The target is the Retrotransposon Copia-like N-terminal domain-containing protein from Vitis vinifera.

Target sequence: MAFSSSASSNVIFAPPNIGHLVSIKLSDTNYLIWSSQIVLVLKSHDLMGFVDGFEPCPSKSLDGSLNPAYILWNKKDQCVLSWINATLSDKVLASVYGITSAREVWSSLANKFASQSRTRVHHLKRKL

Starting nanobody binder, numbered sequentially like the target: EVQLVESGGGLVQAGGSLRLSCVASGIDIEDNILAWYRQPPGNERDWVATIREDKTAYADSVKGRFTVSRDNAKNTLYLQMNSLEPEDTATYYCWDNDNEIWGQGTLVTVSS

This is the structural model for those sequences.
């Protein structure tokens, strides 16, 4: 499975630099373009499962000890979270302040900005 | 209304097998991310396996023993559990990630 076996280096996770791969910051008007760039970066690094729910958080403890799978998972999750946050304008970042999982931030942004796309259509209908 | 209903739980001896079913109604599961979780007595709900289309992922504790699958024609998610151990004792829940809905759970007890 490409997802579960895609990175022989998954034992030691070294976060890539994405600054040059995502050229825009999320604002009120560019969600679709922004999200498509993030999705491409996530897919190319086999990290899409951290925002779409395919790779959920494993148990923190295993047999009374800290679970190594959780440690690796959390490093990847926090990396994805930091990438998303770094691509948000200051206004948008303030609106998701305190959210500590990549999946939760991703879902919050989708709800806010997918609704704004529908809100623009609704606003045009009301002008008539 | 969207519902997930698990079945197939029960009492089984260590080393035995069970197959759990999760029948979905009110939705079509074909393109959804579906998962099994389990809640051992006195513990939090813990991820077991995920399936999307024909891609699967498993928690390390169940790899090689458990197999998640689905039958889209029956709108049903399955969990085949082999080589069961007492540590597998838990209430098993199915989860539809896209609709954010839990099933009611089915109890699996593995005796030594």
């Amino acid at each position: 499975m490409a997802f579960s076996s895609s990175a022989s280096s998954n034992v030691i996770f070294a976060p890539p630099n994405i600054g040059h791969l995502v050229s825009i910051k999320l604002s009120d008007t560019n969600y679709l373009i922004w999200s498509s760039q993030i999705v491409l970066v996530l897919k190319s690094h086999d990290l899409m499962g951290f925002v779409d729910g395919f790779e959920p958080c494993p148990s923190k403890s295993l047999d009374g000890s800290l679970n190594p799978a959780y440690i690796l998972w959390n490093k990847k999750d926090q990396c994805v979270l930091s990438w998303i946050n770094a691509t948000l304008s200051d206004k948008v970042l303030a609106s998701v302040y305190g959210i500590t999982s990549a999946r939760e931030v991703w879902s919050s942004l989708a709800n806010k900005f997918a609704s704004q796309s529908r809100t623009r259509v609704h606003h045009l209908k009301r002008k008539l | 209304e969207v519902q997930l209903v698990e079945s197939g739980g029960g009492l089984v001896q260590a080393g035995g097998s069970l197959r759990l079913s999760c029948v979905a109604s009110g939705i079509d599961i074909e393109d959804n991310i579906l998962a099994w979780y389990r809640q051992p007595p006195g513990n939090e709900r813990d991820w077991v396996a995920t399936i999307r289309e024909d891609k699967t992922a498993y928690a390390d504790s169940v790899k090689g023993r458990f197999t998640v699958s689905r039958d889209n024609a029956k709108n049903t998610l399955y969990l085949q559990m082999n080589s069961l151990e007492p540590e597998d004792t838990a209430t098993y829940y199915c989860w539809d990630n896209d609709n954010e809905i839990w099933g009611q759970g089915t109890l699996v007890t593995v005796s030594s």

All structures and binding effects here are predictions from computer-modelled interfaces, not measurements.

## Mutant 1

Problem: How does Asn32His/Ala57Leu/Asn97Asp, spanning the binder's three CDR loops, compare with the starting design?

Solution: It is less likely to bind, by the model, and is dropped. In the starting design, Asn32 has no steady contact, Ala57 packs against target Phe54, and Asn97 hydrogen-bonds to target Arg103 and the backbone of target Asp52. The mutant has no reliable pose, so no single mutation can be blamed.

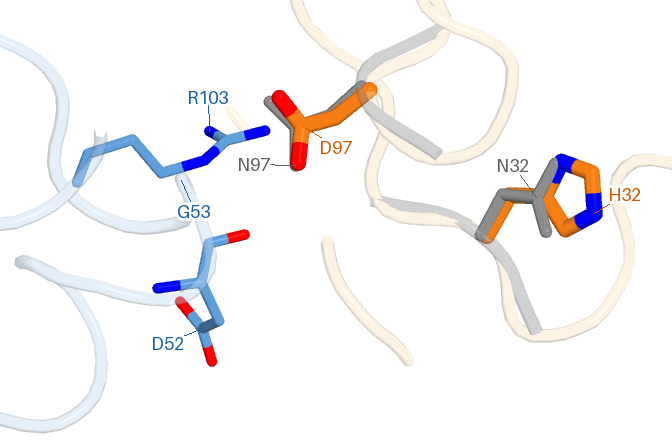
Asn97Asp and Asn32His are overlaid on the earlier pose near target Asp52, Gly53 and Arg103, with old side chains gray, new ones orange and target residues blue. Dashes in these pictures mark polar contacts in a single prediction; the description keeps to bonds found in a majority of the models.

## Mutant 2

Problem: What does Thr50Ile, in the binder's CDR2, do?

Solution: Predicted affinity is much higher, and the mutation is kept. Threonine rests against target Phe54, while isoleucine also reaches target Pro56. Replacing a hydroxyl with more hydrocarbon probably suits these nonpolar rings. Elsewhere, binder Glu44 gains contact with target Ser59, and binder Ala57 eases away from Phe54.

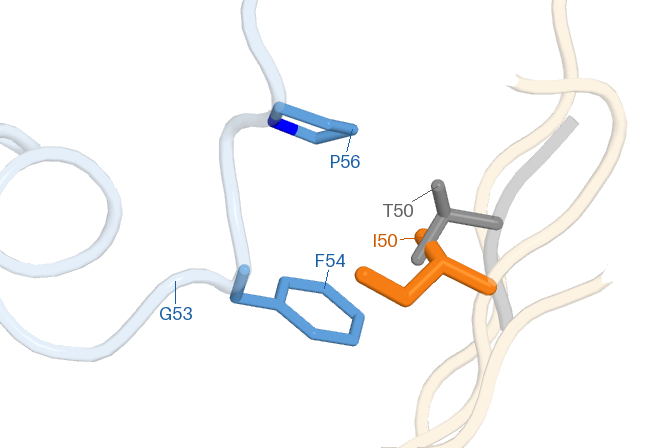
Thr50Ile is shown with target Gly53, Phe54 and Pro56.

## Mutant 3

Problem: How does Asn97Leu, in the binder's CDR3, fare against the best design so far?

Solution: It comes out far behind in the prediction and is discarded. Asn97 hydrogen-bonds to target Arg103 and the Asp52 backbone. Leucine's side chain cannot make such bonds, which may explain why the model finds no dependable pose.

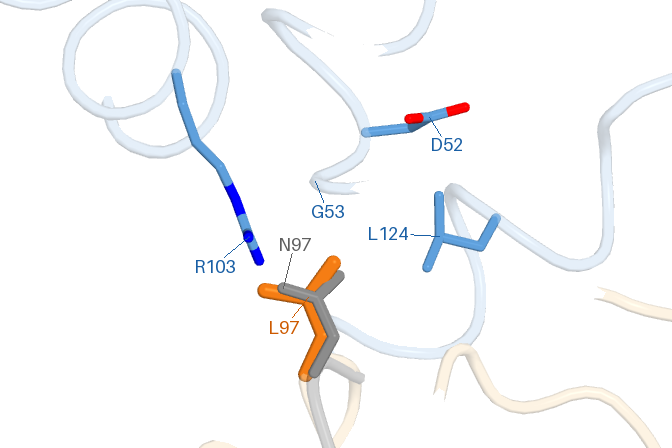
Asn97Leu is overlaid on the earlier pose near target Asp52, Gly53 and Arg103.

## Mutant 4

Problem: What happens with the binder's Asn97Asp alone?

Solution: This is a large predicted loss, so Asn97 stays. No convincing pose emerges. Aspartate could pair with target Arg103, but it cannot donate a hydrogen bond to the target's Asp52 backbone, a loss that may go uncompensated in this design.

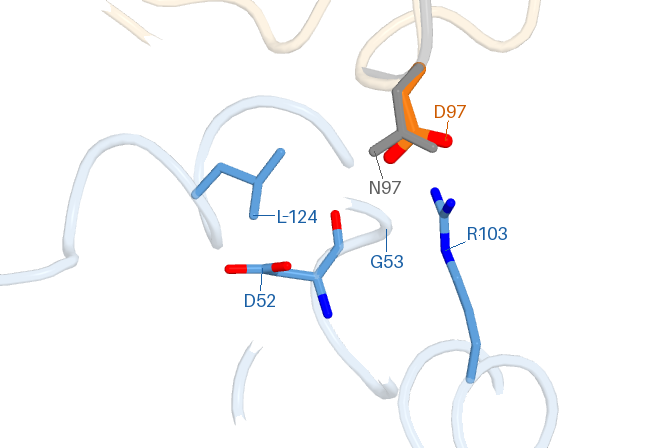
Asn97Asp is overlaid on the earlier pose near target Asp52, Gly53 and Arg103.

## Mutant 5

Problem: What is the effect of Ala57Lys, in the binder's CDR2?

Solution: It is predicted to boost binding and joins Ile50 in the best design so far. Alanine only grazes target Phe54. Lysine packs against that residue, hydrogen-bonds to its backbone and forms a salt bridge with target Glu55. A long chain with a positive tip appears well matched to neighboring aromatic and acidic residues.

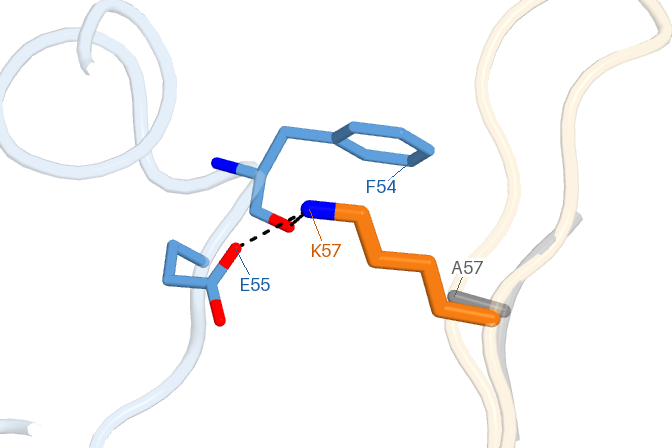
Ala57Lys is shown with target Phe54 and Glu55.

## Mutant 6

Problem: Does Asn99Thr, in the binder's CDR3, make a difference?

Solution: Predicted affinity is about the same, and Asn99 stays. Neither small polar side chain holds a steady contact with the target.

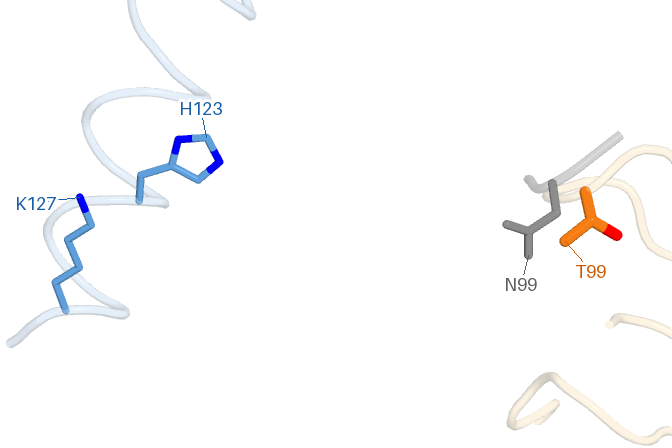
Asn99Thr is shown with target His123 and Lys127.

## Mutant 7

Problem: How does Arg52Ile, in the binder's CDR2, fare?

Solution: The mutant is far less likely to bind, by the model, and is set aside. Binder Arg52 forms a salt bridge with target Asp52 and lies against target Phe54. Isoleucine lacks both the charge and the reach, a plausible reason why the binder can no longer be placed with confidence.

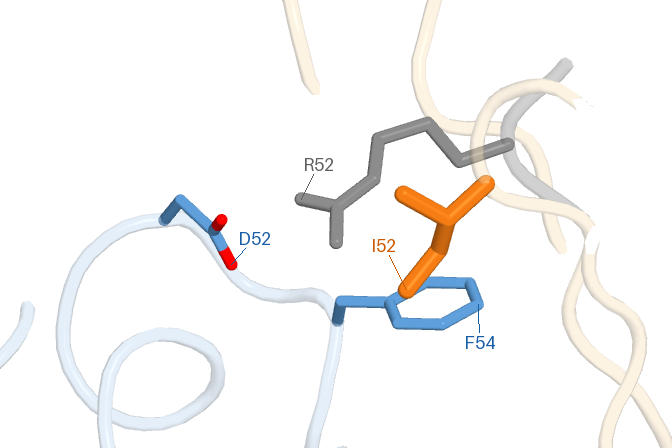
Arg52Ile is overlaid on the earlier pose near target Asp52 and Phe54.

## Mutant 8

Problem: What follows from Asp28Thr/Ile50Thr/Lys55Arg, in the binder's CDR1 and CDR2?

Solution: Predicted affinity is much lower, and none of these is kept. Beforehand, Asp28 has no steady contact, Ile50 packs against target Phe54 and Pro56, and Lys55 leans on Phe54. The mutant's pose is uncertain. Undoing the favorable Thr50Ile probably contributes, but the other mutations may too.

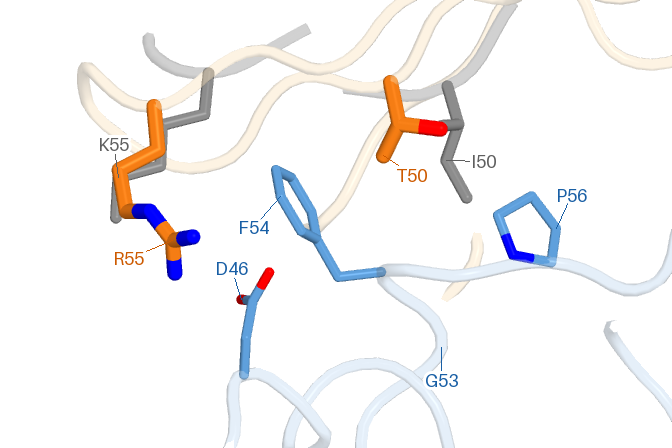
Ile50Thr and Lys55Arg are shown with target Gly53, Phe54 and Pro56.

## Mutant 9

Problem: How does the binder's Lys57Arg compare with the best design so far?

Solution: The two come out about level in the prediction, so Lys57 remains. Arginine reproduces the packing and backbone hydrogen bond at target Phe54, along with the salt bridge to target Glu55. Either long, positive side chain seems to serve.

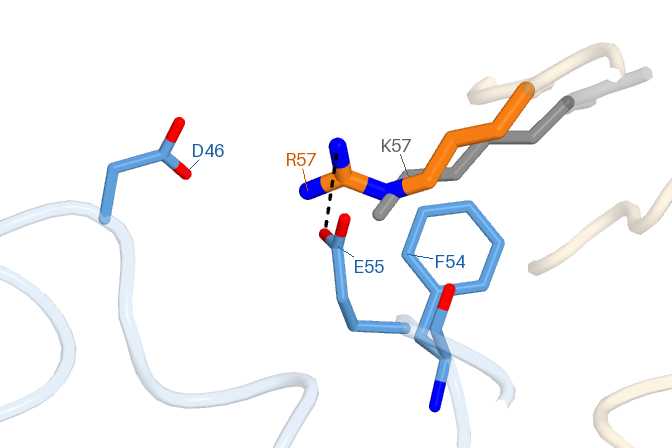
Lys57Arg is shown with target Phe54 and Glu55.

## Mutant 10

Problem: What does Asp31Tyr, in the binder's CDR1, do?

Solution: Predicted binding hardly changes, and Asp31 stays. Despite its large ring, tyrosine finds no lasting contact with the target, just as aspartate finds none.

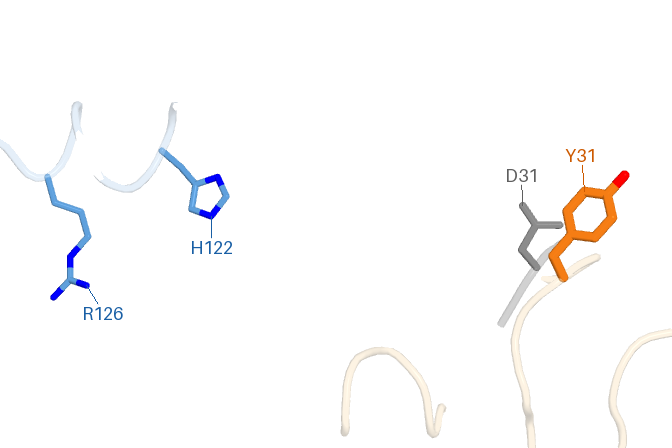
Asp31Tyr is shown with target His122 and Arg126.

## Mutant 11

Problem: How does the binder respond to Asp28Thr/Ile50Thr/Lys57Leu?

Solution: The combination is predicted to diminish binding sharply and is dropped. Position 28 still makes no steady contact. Thr50 keeps touching target Phe54 and hydrogen-bonds to its backbone, but loses target Pro56. Leu57 packs against target Phe54 and Glu55 without lysine's hydrogen bond or salt bridge. The pose shifts, and binder Glu44 and Asp46 lose their packing against target Ser59. Both CDR2 mutations are plausible causes.

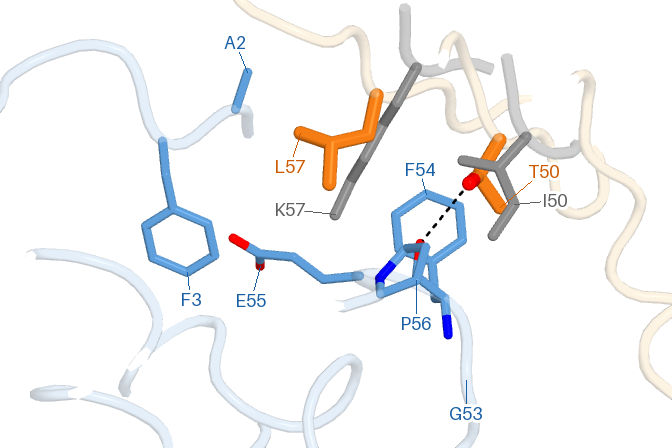
Lys57Leu and Ile50Thr are shown with target Phe54, Glu55 and Pro56.

## Mutant 12

Problem: What is the effect of Arg52Trp/Thr56Ile/Lys57Leu, all in the binder's CDR2?

Solution: A large predicted loss results, and the mutant is discarded. Thr56 only brushes target Phe54, but Arg52 and Lys57 form salt bridges with target Asp52 and Glu55, respectively. Removing these positive charges may be why no reliable pose appears, though the individual effects cannot be separated.

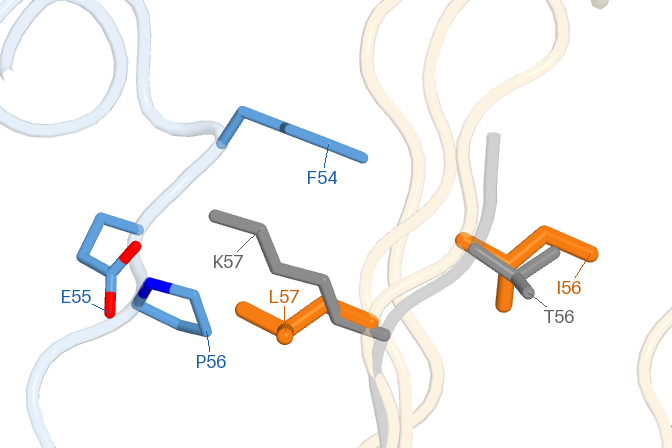
Lys57Leu and Thr56Ile are overlaid on the earlier pose near target Phe54, Glu55 and Pro56.

## Mutant 13

Problem: How does Ile33Gln/Asn97Asp/Glu100Lys, in the binder's CDR1 and CDR3, fare?

Solution: It comes out ahead in the prediction, and all three mutations are carried forward. Ile33 packs against target Asp52 and Phe54, whereas Gln33 keeps the Phe54 contact and hydrogen-bonds to the backbone of target Asp52 and Gly53. Asp97 trades asparagine's hydrogen bonds for a salt bridge with target Arg103. Lys100 puts a like charge close to Arg103, which Glu100 only grazes, so its contacts suggest no benefit.

Asn97Asp alone was a large predicted loss. Gln33 may now take over the bond to the Asp52 backbone, freeing position 97 to pair with Arg103, but no mutant isolates this effect.

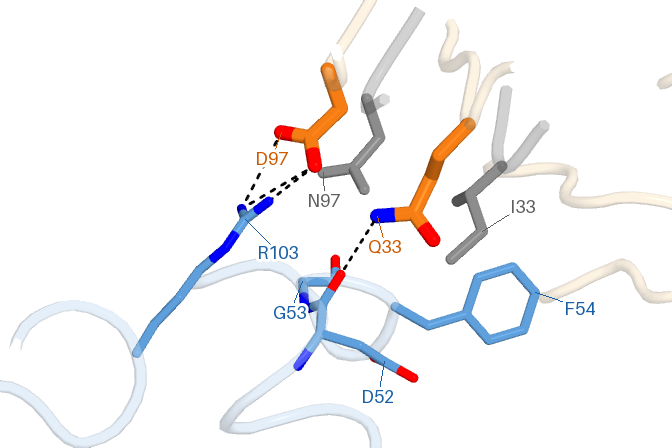
Ile33Gln and Asn97Asp are shown with target Asp52, Gly53, Phe54 and Arg103.

## Mutant 14

Problem: What does the binder's Asp97Gln do?

Solution: Predicted affinity is far lower, so Asp97 stays. Glutamine hydrogen-bonds to target Arg103 and packs against it, but the salt bridge is gone. Binder Gln33 also loses its bond to the target's Asp52 backbone. The longer, neutral side chain seems to disturb the arrangement that these two positions share.

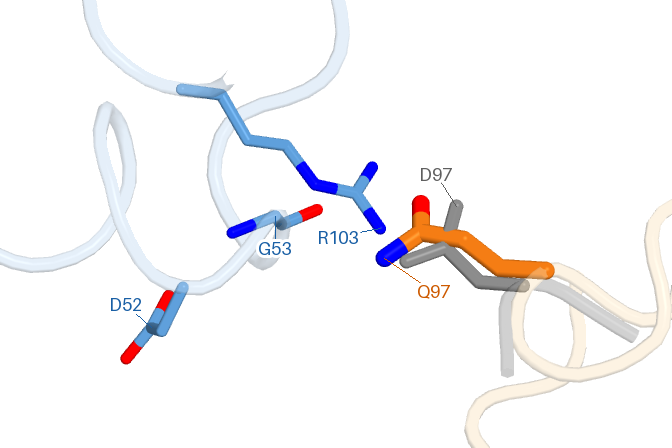
Asp97Gln is shown with target Asp52, Gly53 and Arg103.

## Mutant 15

Problem: Does Asp98Tyr, in the binder's CDR3, matter?

Solution: There is no clear predicted gain or loss, and Asp98 remains. Aspartate has no steady partner, and tyrosine merely brushes target His122, apparently too lightly to count.

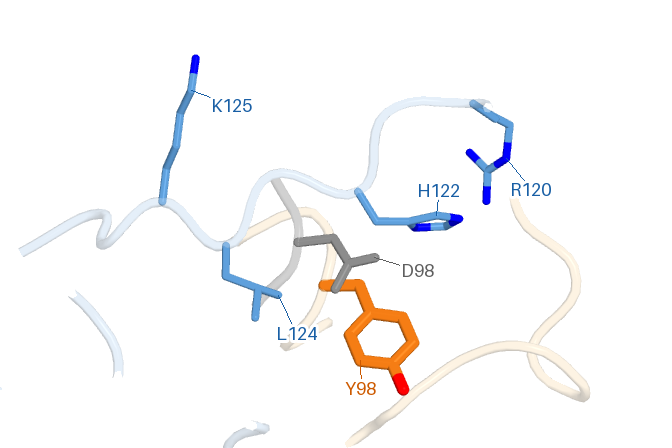
Asp98Tyr is shown with target Arg120, His122, Leu124 and Lys125.

## Mutant 16

Problem: What happens with Asp31Glu, in the binder's CDR1?

Solution: The mutant is about as likely to bind, by the model, and is not adopted. Lengthening the acidic side chain still yields no steady contact with the target.

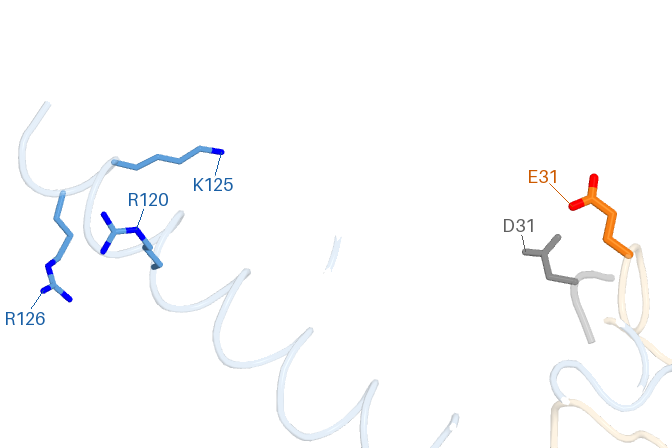
Asp31Glu is shown with target Arg120, Lys125 and Arg126.

## Mutant 17

Problem: How does Ile50Trp/Lys55Arg/Thr56Ile, in the binder's CDR2, compare with the best design so far?

Solution: It falls far behind in the prediction and is dropped. Trp50 still packs against target Phe54 and Pro56, Arg55 keeps the Phe54 contact and adds a salt bridge to target Asp52, and Ile56, like threonine, only skims Phe54. Binder Arg52 gains a hydrogen bond to the target's Asp52 backbone, while binder Gln33 loses its own. Tryptophan may crowd the site, but the contacts do not explain so large a loss.

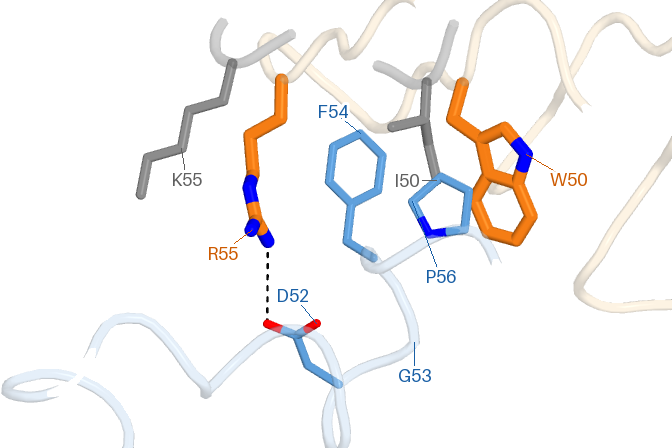
Ile50Trp and Lys55Arg are shown with target Asp52, Gly53, Phe54 and Pro56.

## What the target wants

The best design overall is mutant 13, carrying Ile33Gln/Thr50Ile/Ala57Lys/Asn97Asp/Glu100Lys. Its interface is modelled with confidence, and its predicted affinity is far higher than that of the starting design.

Final sequence: EVQLVESGGGLVQAGGSLRLSCVASGIDIEDNQLAWYRQPPGNERDWVAIIREDKTKYADSVKGRFTVSRDNAKNTLYLQMNSLEPEDTATYYCWDDDNKIWGQGTLVTVSS

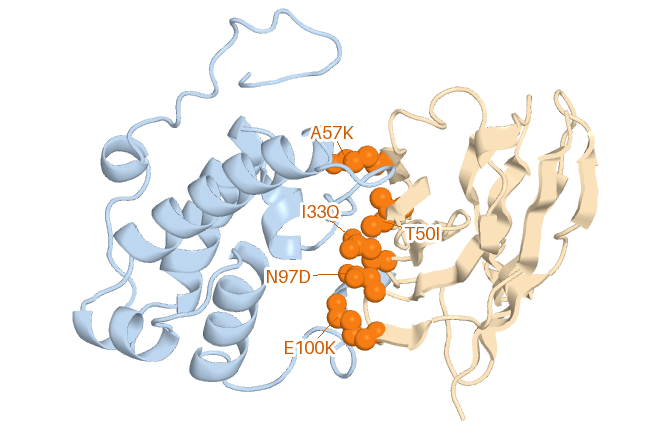
The whole final complex is shown with the target pale blue, the binder pale orange and side chains that differ from the start as orange spheres.

The predictions favor a binder that surrounds Phe54 in the target's loop and matches the nearby charges. Binder position 50 does best with isoleucine, a medium-sized hydrophobic residue, against target Phe54 and Pro56. Long, positive side chains belong on either side: arginine at binder position 52 for target Asp52, and lysine or arginine at 57 for target Glu55. Binder Lys55 adds packing against Phe54.

Binder Gln33 and Asp97 are favored in combination, bonding to the target's backbone and Arg103, respectively. Lys100 accompanies them, with its own effect unknown. The binder's framework follows the rest of the target loop, with Trp47 on Pro56 and with Asn43, Glu44 and Asp46 along Pro58 to Asp63, although these positions are untested.

The predictions argue against isoleucine at binder position 52, leucine or glutamine at 97, and introducing Asp97 alone. Combinations that remove the charge at 57, or put threonine or tryptophan at 50, also fare poorly. The substitutions tried at 31, 98 and 99 make little predicted difference.